Client: The target is the MG10 domain-containing alpha-2-macroglobulin protein from Prevotellaceae bacteria, possibly just one domain of it: MRRVIVPAESQGRGKAQAKVGEKVKVTLIITADRDYDFVKIVDKRAACLEPVNQLSGYQWGMECYVSPKDNTTNFYFNRLSKGKHFVEMEYYVDRKGDYQSGSCTAECTYSPEFGGRTEAYKMTVNN

The starting binder is a nanobody: QVQLVESGGGLVQAGGSLRLSCAASGATSSIKVMTWFRQAPGKEREFVAAVLVRSGVATYLPSVKGRFTISRDNAKNTVYLQMSSLKPEDTAVYYCGGKKTYHNIDNGPPDYWGQGTQVTVSS

How does it sit?

Consultant: Every structure and outcome here is a computational prediction, with no assay behind it. Numbering is sequential along each chain, not an antibody scheme. The binder's CDR3 makes backbone hydrogen bonds with target Gly61, Lys84 and Phe86. Its CDR2 covers target Val4, Thr27 and Ile29, while side chains from all three CDRs gather around Phe86.

Client: Binder Ile105 in CDR3 packs against target Lys84 and Phe86 and pairs backbones with Lys84. Does p.Ile105Gly make the binder less sticky?

Consultant: Yes, far less sticky by prediction, and no reliable pose emerges. Glycine probably sacrifices the packing and loosens the loop.

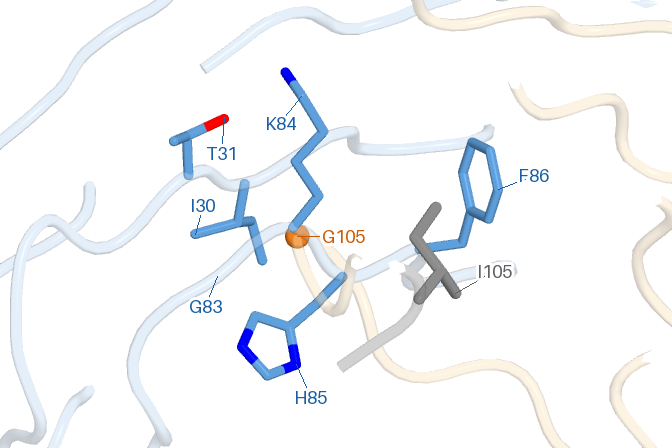
Close-up of p.Ile105Gly overlaid on the earlier pose near target Lys84 and Phe86, with the old side chain gray, the new residue orange and target residues blue. Throughout, dashed lines are the polar contacts of just the one model drawn; a bond that most other predictions lack is treated as absent in the text.

Client: Next door, binder Asn104 hydrogen-bonds to target Lys84 and His85. Does p.Asn104Trp give the target a stronger partner?

Consultant: No, a much weaker one is predicted, without a trustworthy pose. The large, rigid ring may not fit.

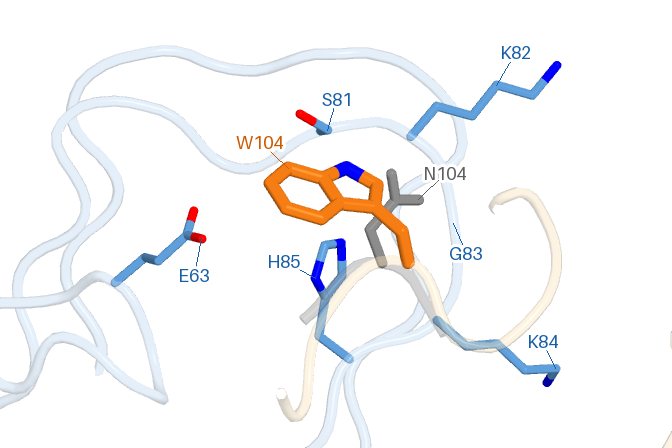
Position 104 with p.Asn104Trp, near target Ser81, Lys84 and His85.

Client: Binder Thr59 in CDR2 hydrogen-bonds to target Lys84 and touches Phe86. If p.Thr59Glu were the only difference, would binding remain the same?

Consultant: Yes, about the same is expected. Glutamate forms salt bridges with target Arg2 and Lys84 and packs against Ile29 and Phe86. The cost of stripping water from those charges may cancel the gain.

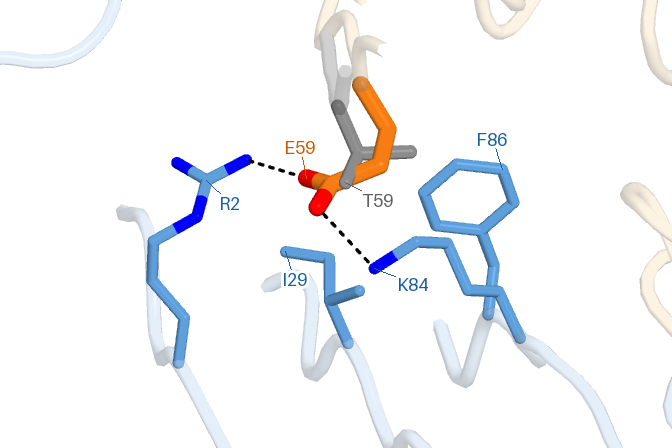
The p.Thr59Glu mutation beside target Arg2, Ile29, Lys84 and Phe86.

Client: Binder Leu52 in CDR2 rests on target Thr27 and Phe86. In which direction does p.Leu52Phe push binding?

Consultant: Sharply downward in the prediction, which finds no dependable pose. The space probably cannot take a rigid aromatic ring.

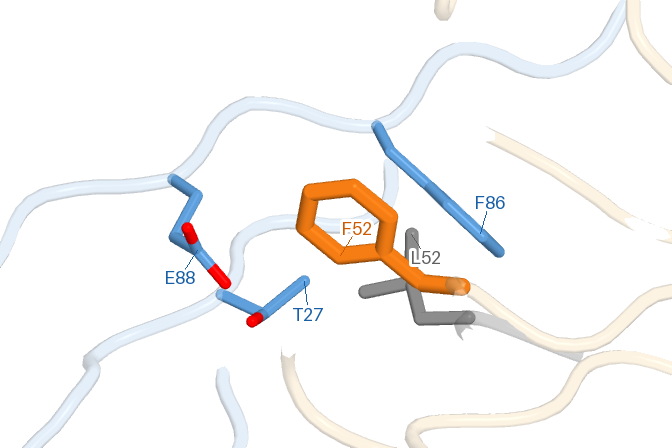
Target Thr27, Phe86 and Glu88 around p.Leu52Phe.

Client: Binder Tyr102 in CDR3 pairs backbones with target Gly61 and Phe86, packs on Met62 and Phe86, and hydrogen-bonds to Glu88. Is the p.Tyr102Leu variant less sticky?

Consultant: No, it is predicted to be stickier, and becomes the running best. Leucine keeps the pairing and packing but drops the Glu88 bond, while binder Arg54 gains a salt bridge with target Glu90. A compact hydrophobic side chain seems to suit Met62 and Phe86 better.

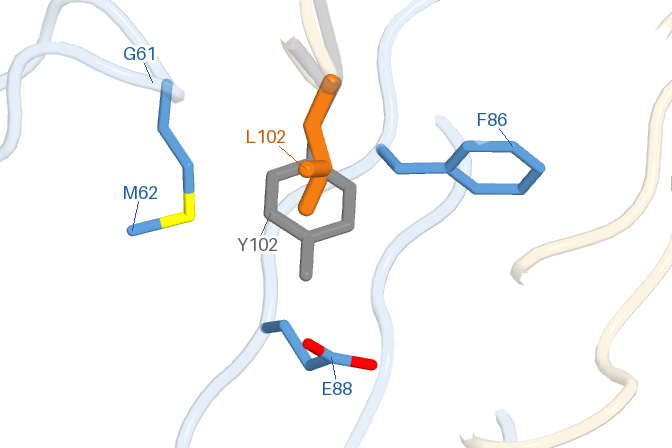
Close-up of p.Tyr102Leu with target Gly61, Met62, Phe86 and Glu88.

Client: Back at binder Ile105, against target Lys84 and Phe86, does p.Ile105Val make a stronger partner than the running best?

Consultant: No, an equivalent one, as modelled, so isoleucine stays. Valine preserves the packing and backbone pairing, suggesting that a smaller branched side chain is enough.

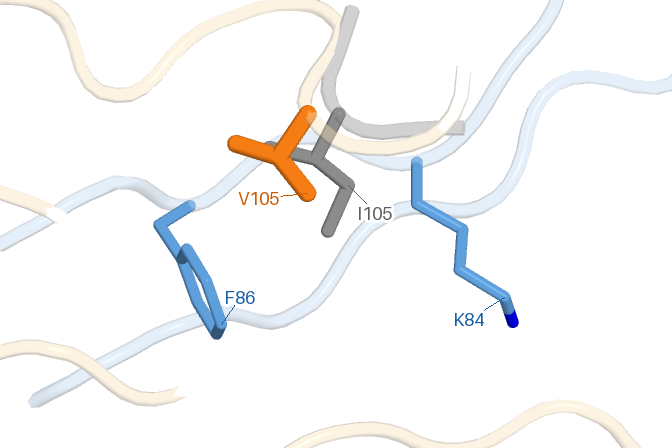
The p.Ile105Val mutation against target Lys84 and Phe86.

Client: Binder Asn104 still bonds to target Lys84 and His85. With p.Asn104Ile alone, would binding remain the same?

Consultant: No, it is predicted to decrease greatly. The Lys84 pairing survives, but the His85 bond goes, as does binder Asn107's bond to the backbone of target Lys82. A branched, nonpolar side chain may distort this stretch of loop.

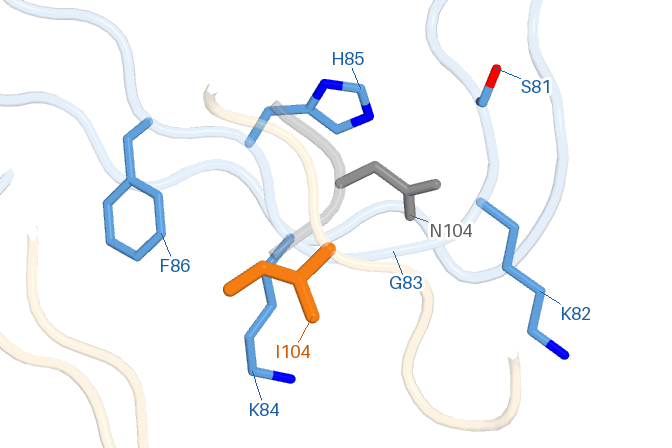
Position 104 with p.Asn104Ile, alongside target Lys82, Lys84 and His85.

Client: Binder Ser55 in CDR2 only grazes the target, around Val6, Ser10 and Lys25. Which way does p.Ser55Val push binding?

Consultant: Nowhere much; computed binding stays put. Valine packs against target Val6, Ala8 and Lys25, and its backbone bonds to Ser10 and Gly12. These contacts may be too peripheral to matter.

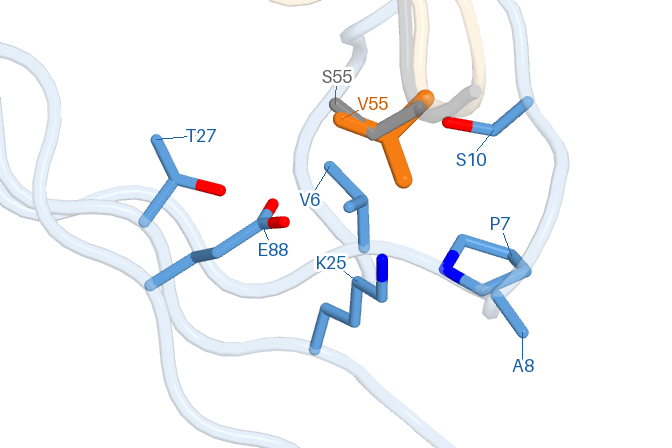
Target Val6, Ala8, Ser10 and Lys25 around p.Ser55Val.

Client: Binder Val57 in CDR2 sits on target Val4, Val6, Thr27 and Ile29. Does p.Val57Leu make the binder less sticky?

Consultant: Yes, the predicted loss is large. Leucine trades Val6 for Phe86, while binder Ala50 and Thr59 lose their hold on Phe86. The longer side chain probably crowds its neighbors.

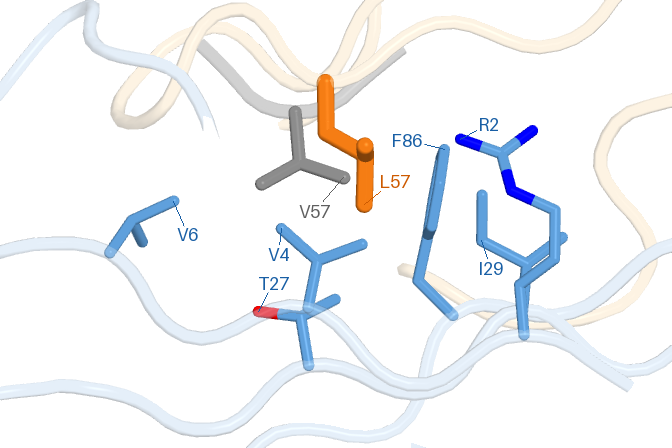
Close-up of p.Val57Leu over target Val4, Val6, Thr27, Ile29 and Phe86.

Client: Binder Thr59 now touches target Ile29 and Phe86 and bonds to Lys84. Does p.Thr59Ala give the target a stronger partner?

Consultant: No, a comparable one is expected. Alanine keeps only the Phe86 contact. With glutamate also neutral, the polar bonds here appear dispensable.

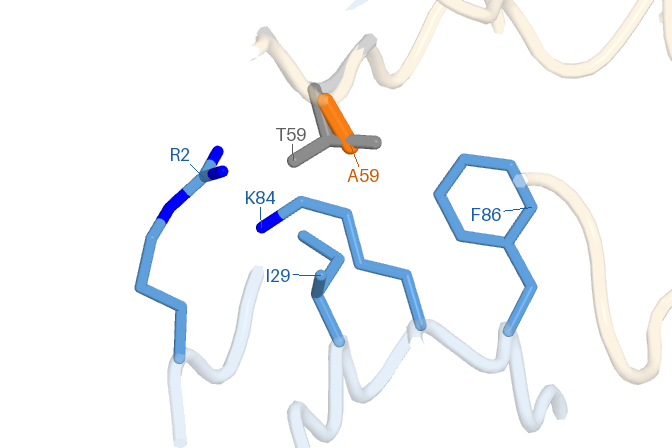
The p.Thr59Ala mutation near target Ile29, Lys84 and Phe86.

Client: Binder Leu52 lies against target Thr27 and Phe86. If p.Leu52Met were the sole change, would binding remain the same?

Consultant: Yes, roughly, in the model. Methionine retains those contacts and reaches target Glu88. Its flexible chain presumably adapts where phenylalanine cannot.

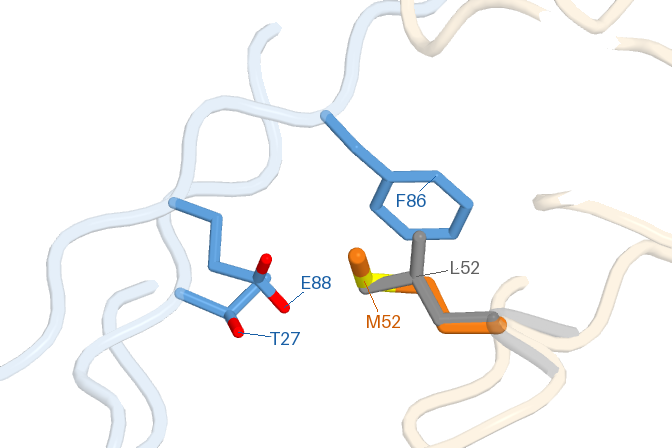
Position 52 with p.Leu52Met, facing target Thr27, Phe86 and Glu88.

Client: Binder Leu102 packs on target Met62 and Phe86 and pairs backbones with Gly61 and Phe86. In which direction does p.Leu102Gln push binding?

Consultant: Downward, by prediction. Glutamine keeps these contacts and adds a hydrogen bond to Phe86's backbone. That likely fails to repay placing a polar amide against hydrophobic neighbors.

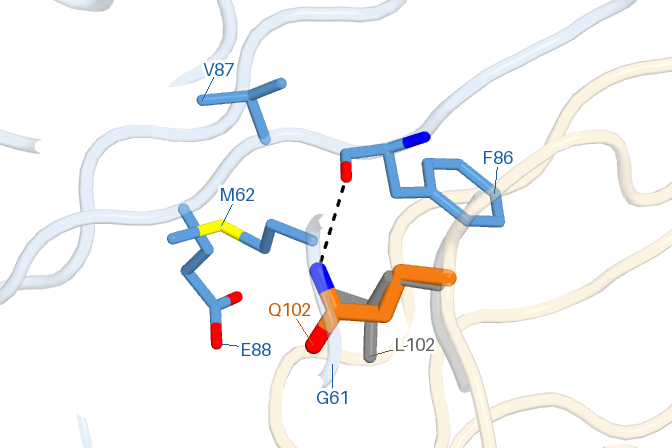
Target Gly61, Met62 and Phe86 around p.Leu102Gln.

Client: Binder Val57 covers target Val4, Val6, Thr27 and Ile29. Is the binder less sticky with p.Val57Ser?

Consultant: Yes, it is modelled as less sticky. Serine hydrogen-bonds to Thr27 but leaves the other residues uncovered. Taken with leucine, this suggests the patch needs both valine's size and its hydrophobicity.

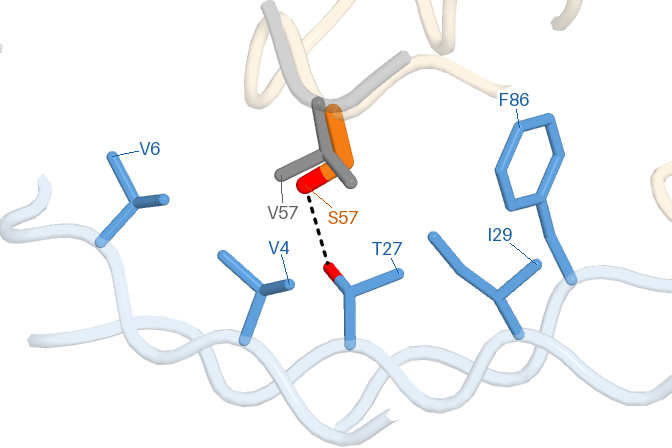
Close-up of p.Val57Ser with target Val4, Val6, Thr27 and Ile29.

Client: At binder Ser55, which brushes target Val6, Ser10 and Lys25, does p.Ser55Phe make a stronger partner?

Consultant: No, a weaker one is predicted. The ring packs on Val6 and Lys25, but binder Ala50 loses target Phe86 and binder Arg54 loses target Glu90. Those losses also accompany the neutral p.Leu52Met, so they cannot fully explain it; the ring may simply be too bulky.

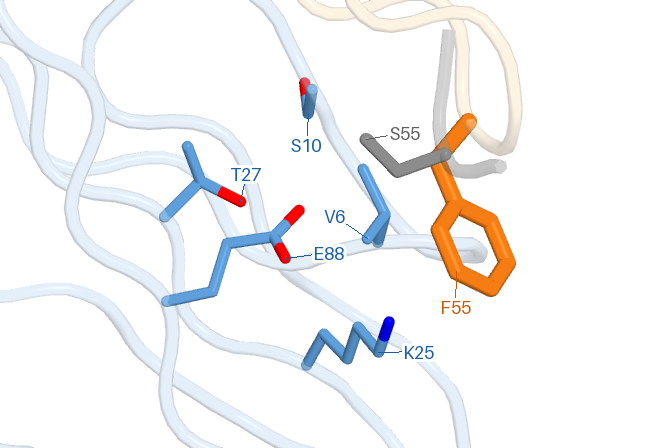
The p.Ser55Phe mutation beside target Val6, Ser10 and Lys25.

Client: Consider binder Asn104 again, bonded to target Lys84 and His85. With only p.Asn104Arg, would binding remain the same?

Consultant: Yes, little change is expected. Arginine keeps those bonds and packs against target Ser81. Since it is large too, the trouble with tryptophan and isoleucine is probably shape or hydrophobicity more than size.

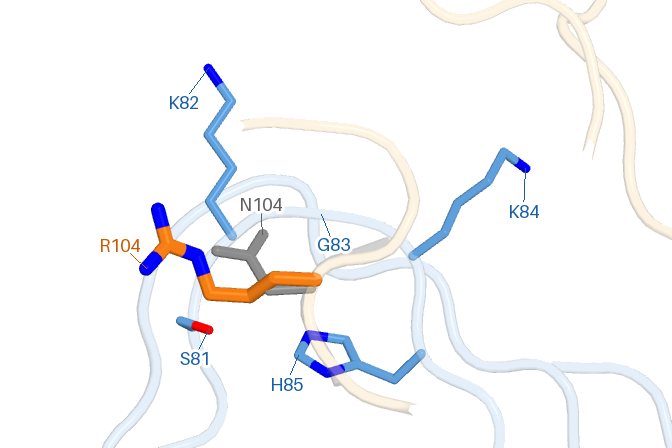
Position 104 with p.Asn104Arg, near target Ser81, Lys84 and His85.

Client: Binder His103 in CDR3 touches and hydrogen-bonds to target Glu63. Which way does p.His103Tyr push binding?

Consultant: Upward in the prediction, and this becomes the running best. Tyrosine packs among target Met62, Glu63, Phe77, Leu80, Ser81 and His85, hydrogen-bonds to the backbones of Arg79 and Ser81, and pairs its own backbone with Gly61. It seems to fill a pocket that histidine leaves open, with its hydroxyl anchoring the ring.

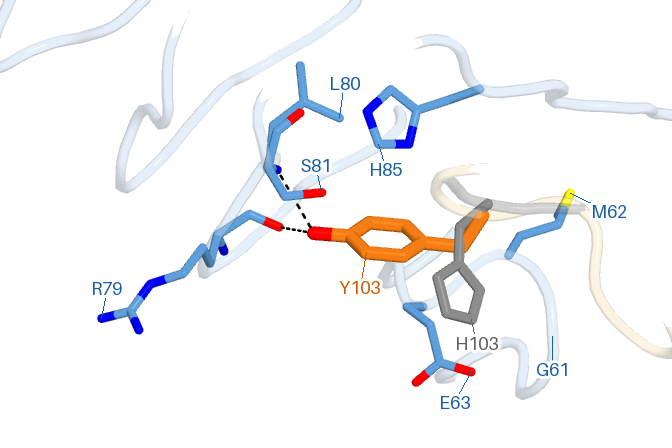
Close-up of p.His103Tyr among target Met62, Glu63, Arg79, Leu80, Ser81 and His85.

Client: With Tyr103 in place, binder Ile105 still meets target Lys84 and Phe86. Does p.Ile105Val now make the binder less sticky?

Consultant: No, about equally sticky by prediction, so the running best stands. Valine again keeps the same contacts, so isoleucine's extra carbon seems to add little.

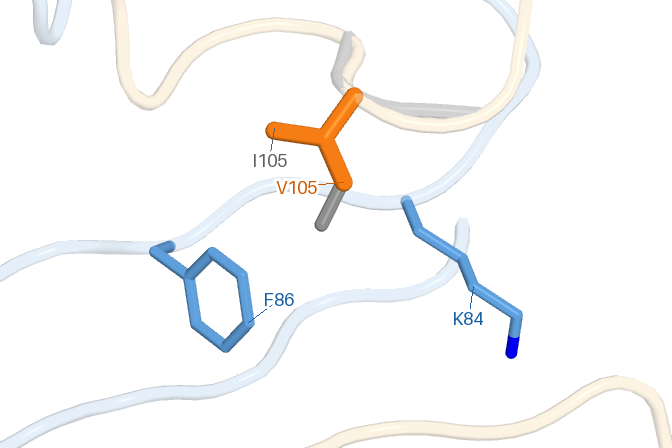
Target Lys84 and Phe86 beside p.Ile105Val.

Client: Which design is best overall?

Consultant: The one carrying just p.Tyr102Leu and p.His103Tyr. It is predicted to bind far better than the start, with moderate confidence in its interface. Its sequence is: QVQLVESGGGLVQAGGSLRLSCAASGATSSIKVMTWFRQAPGKEREFVAAVLVRSGVATYLPSVKGRFTISRDNAKNTVYLQMSSLKPEDTAVYYCGGKKTLYNIDNGPPDYWGQGTQVTVSS

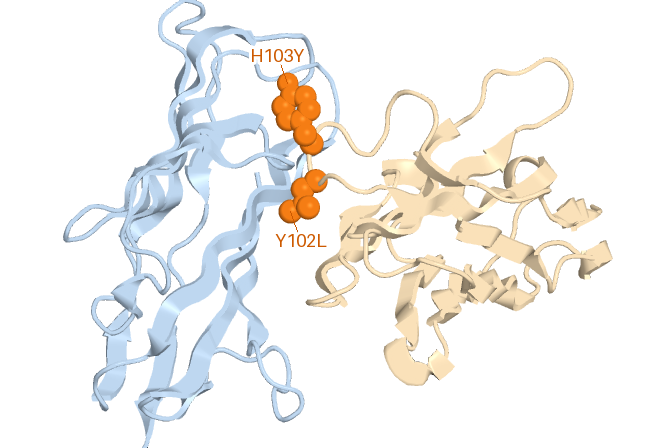
The final complex, with the target pale blue, the binder pale orange and the side chains from p.Tyr102Leu and p.His103Tyr as orange spheres.

Client: What does this target want from a binder?

Consultant: The predictions favor an interface carried by binder positions 102 to 105, whose backbone pairs with target Gly61, Lys84 and Phe86. Position 102 prefers leucine against target Met62 and Phe86, and 103 prefers tyrosine in the pocket by target Phe77, Leu80 and His85. Position 104 takes asparagine or arginine, and 105 isoleucine or valine.

In CDR2, they favor leucine or methionine at 52, and valine at 57 over the target's Val4, Val6, Thr27 and Ile29. Position 59 is tolerant, and 55 accepts small side chains, but extra contacts at either bring no predicted gain.

They argue against phenylalanine at 52 or 55, lengthening or shrinking 57, tryptophan or isoleucine at 104, glycine at 105, and trading hydrophobic character at 57 or 102 for a hydrogen bond.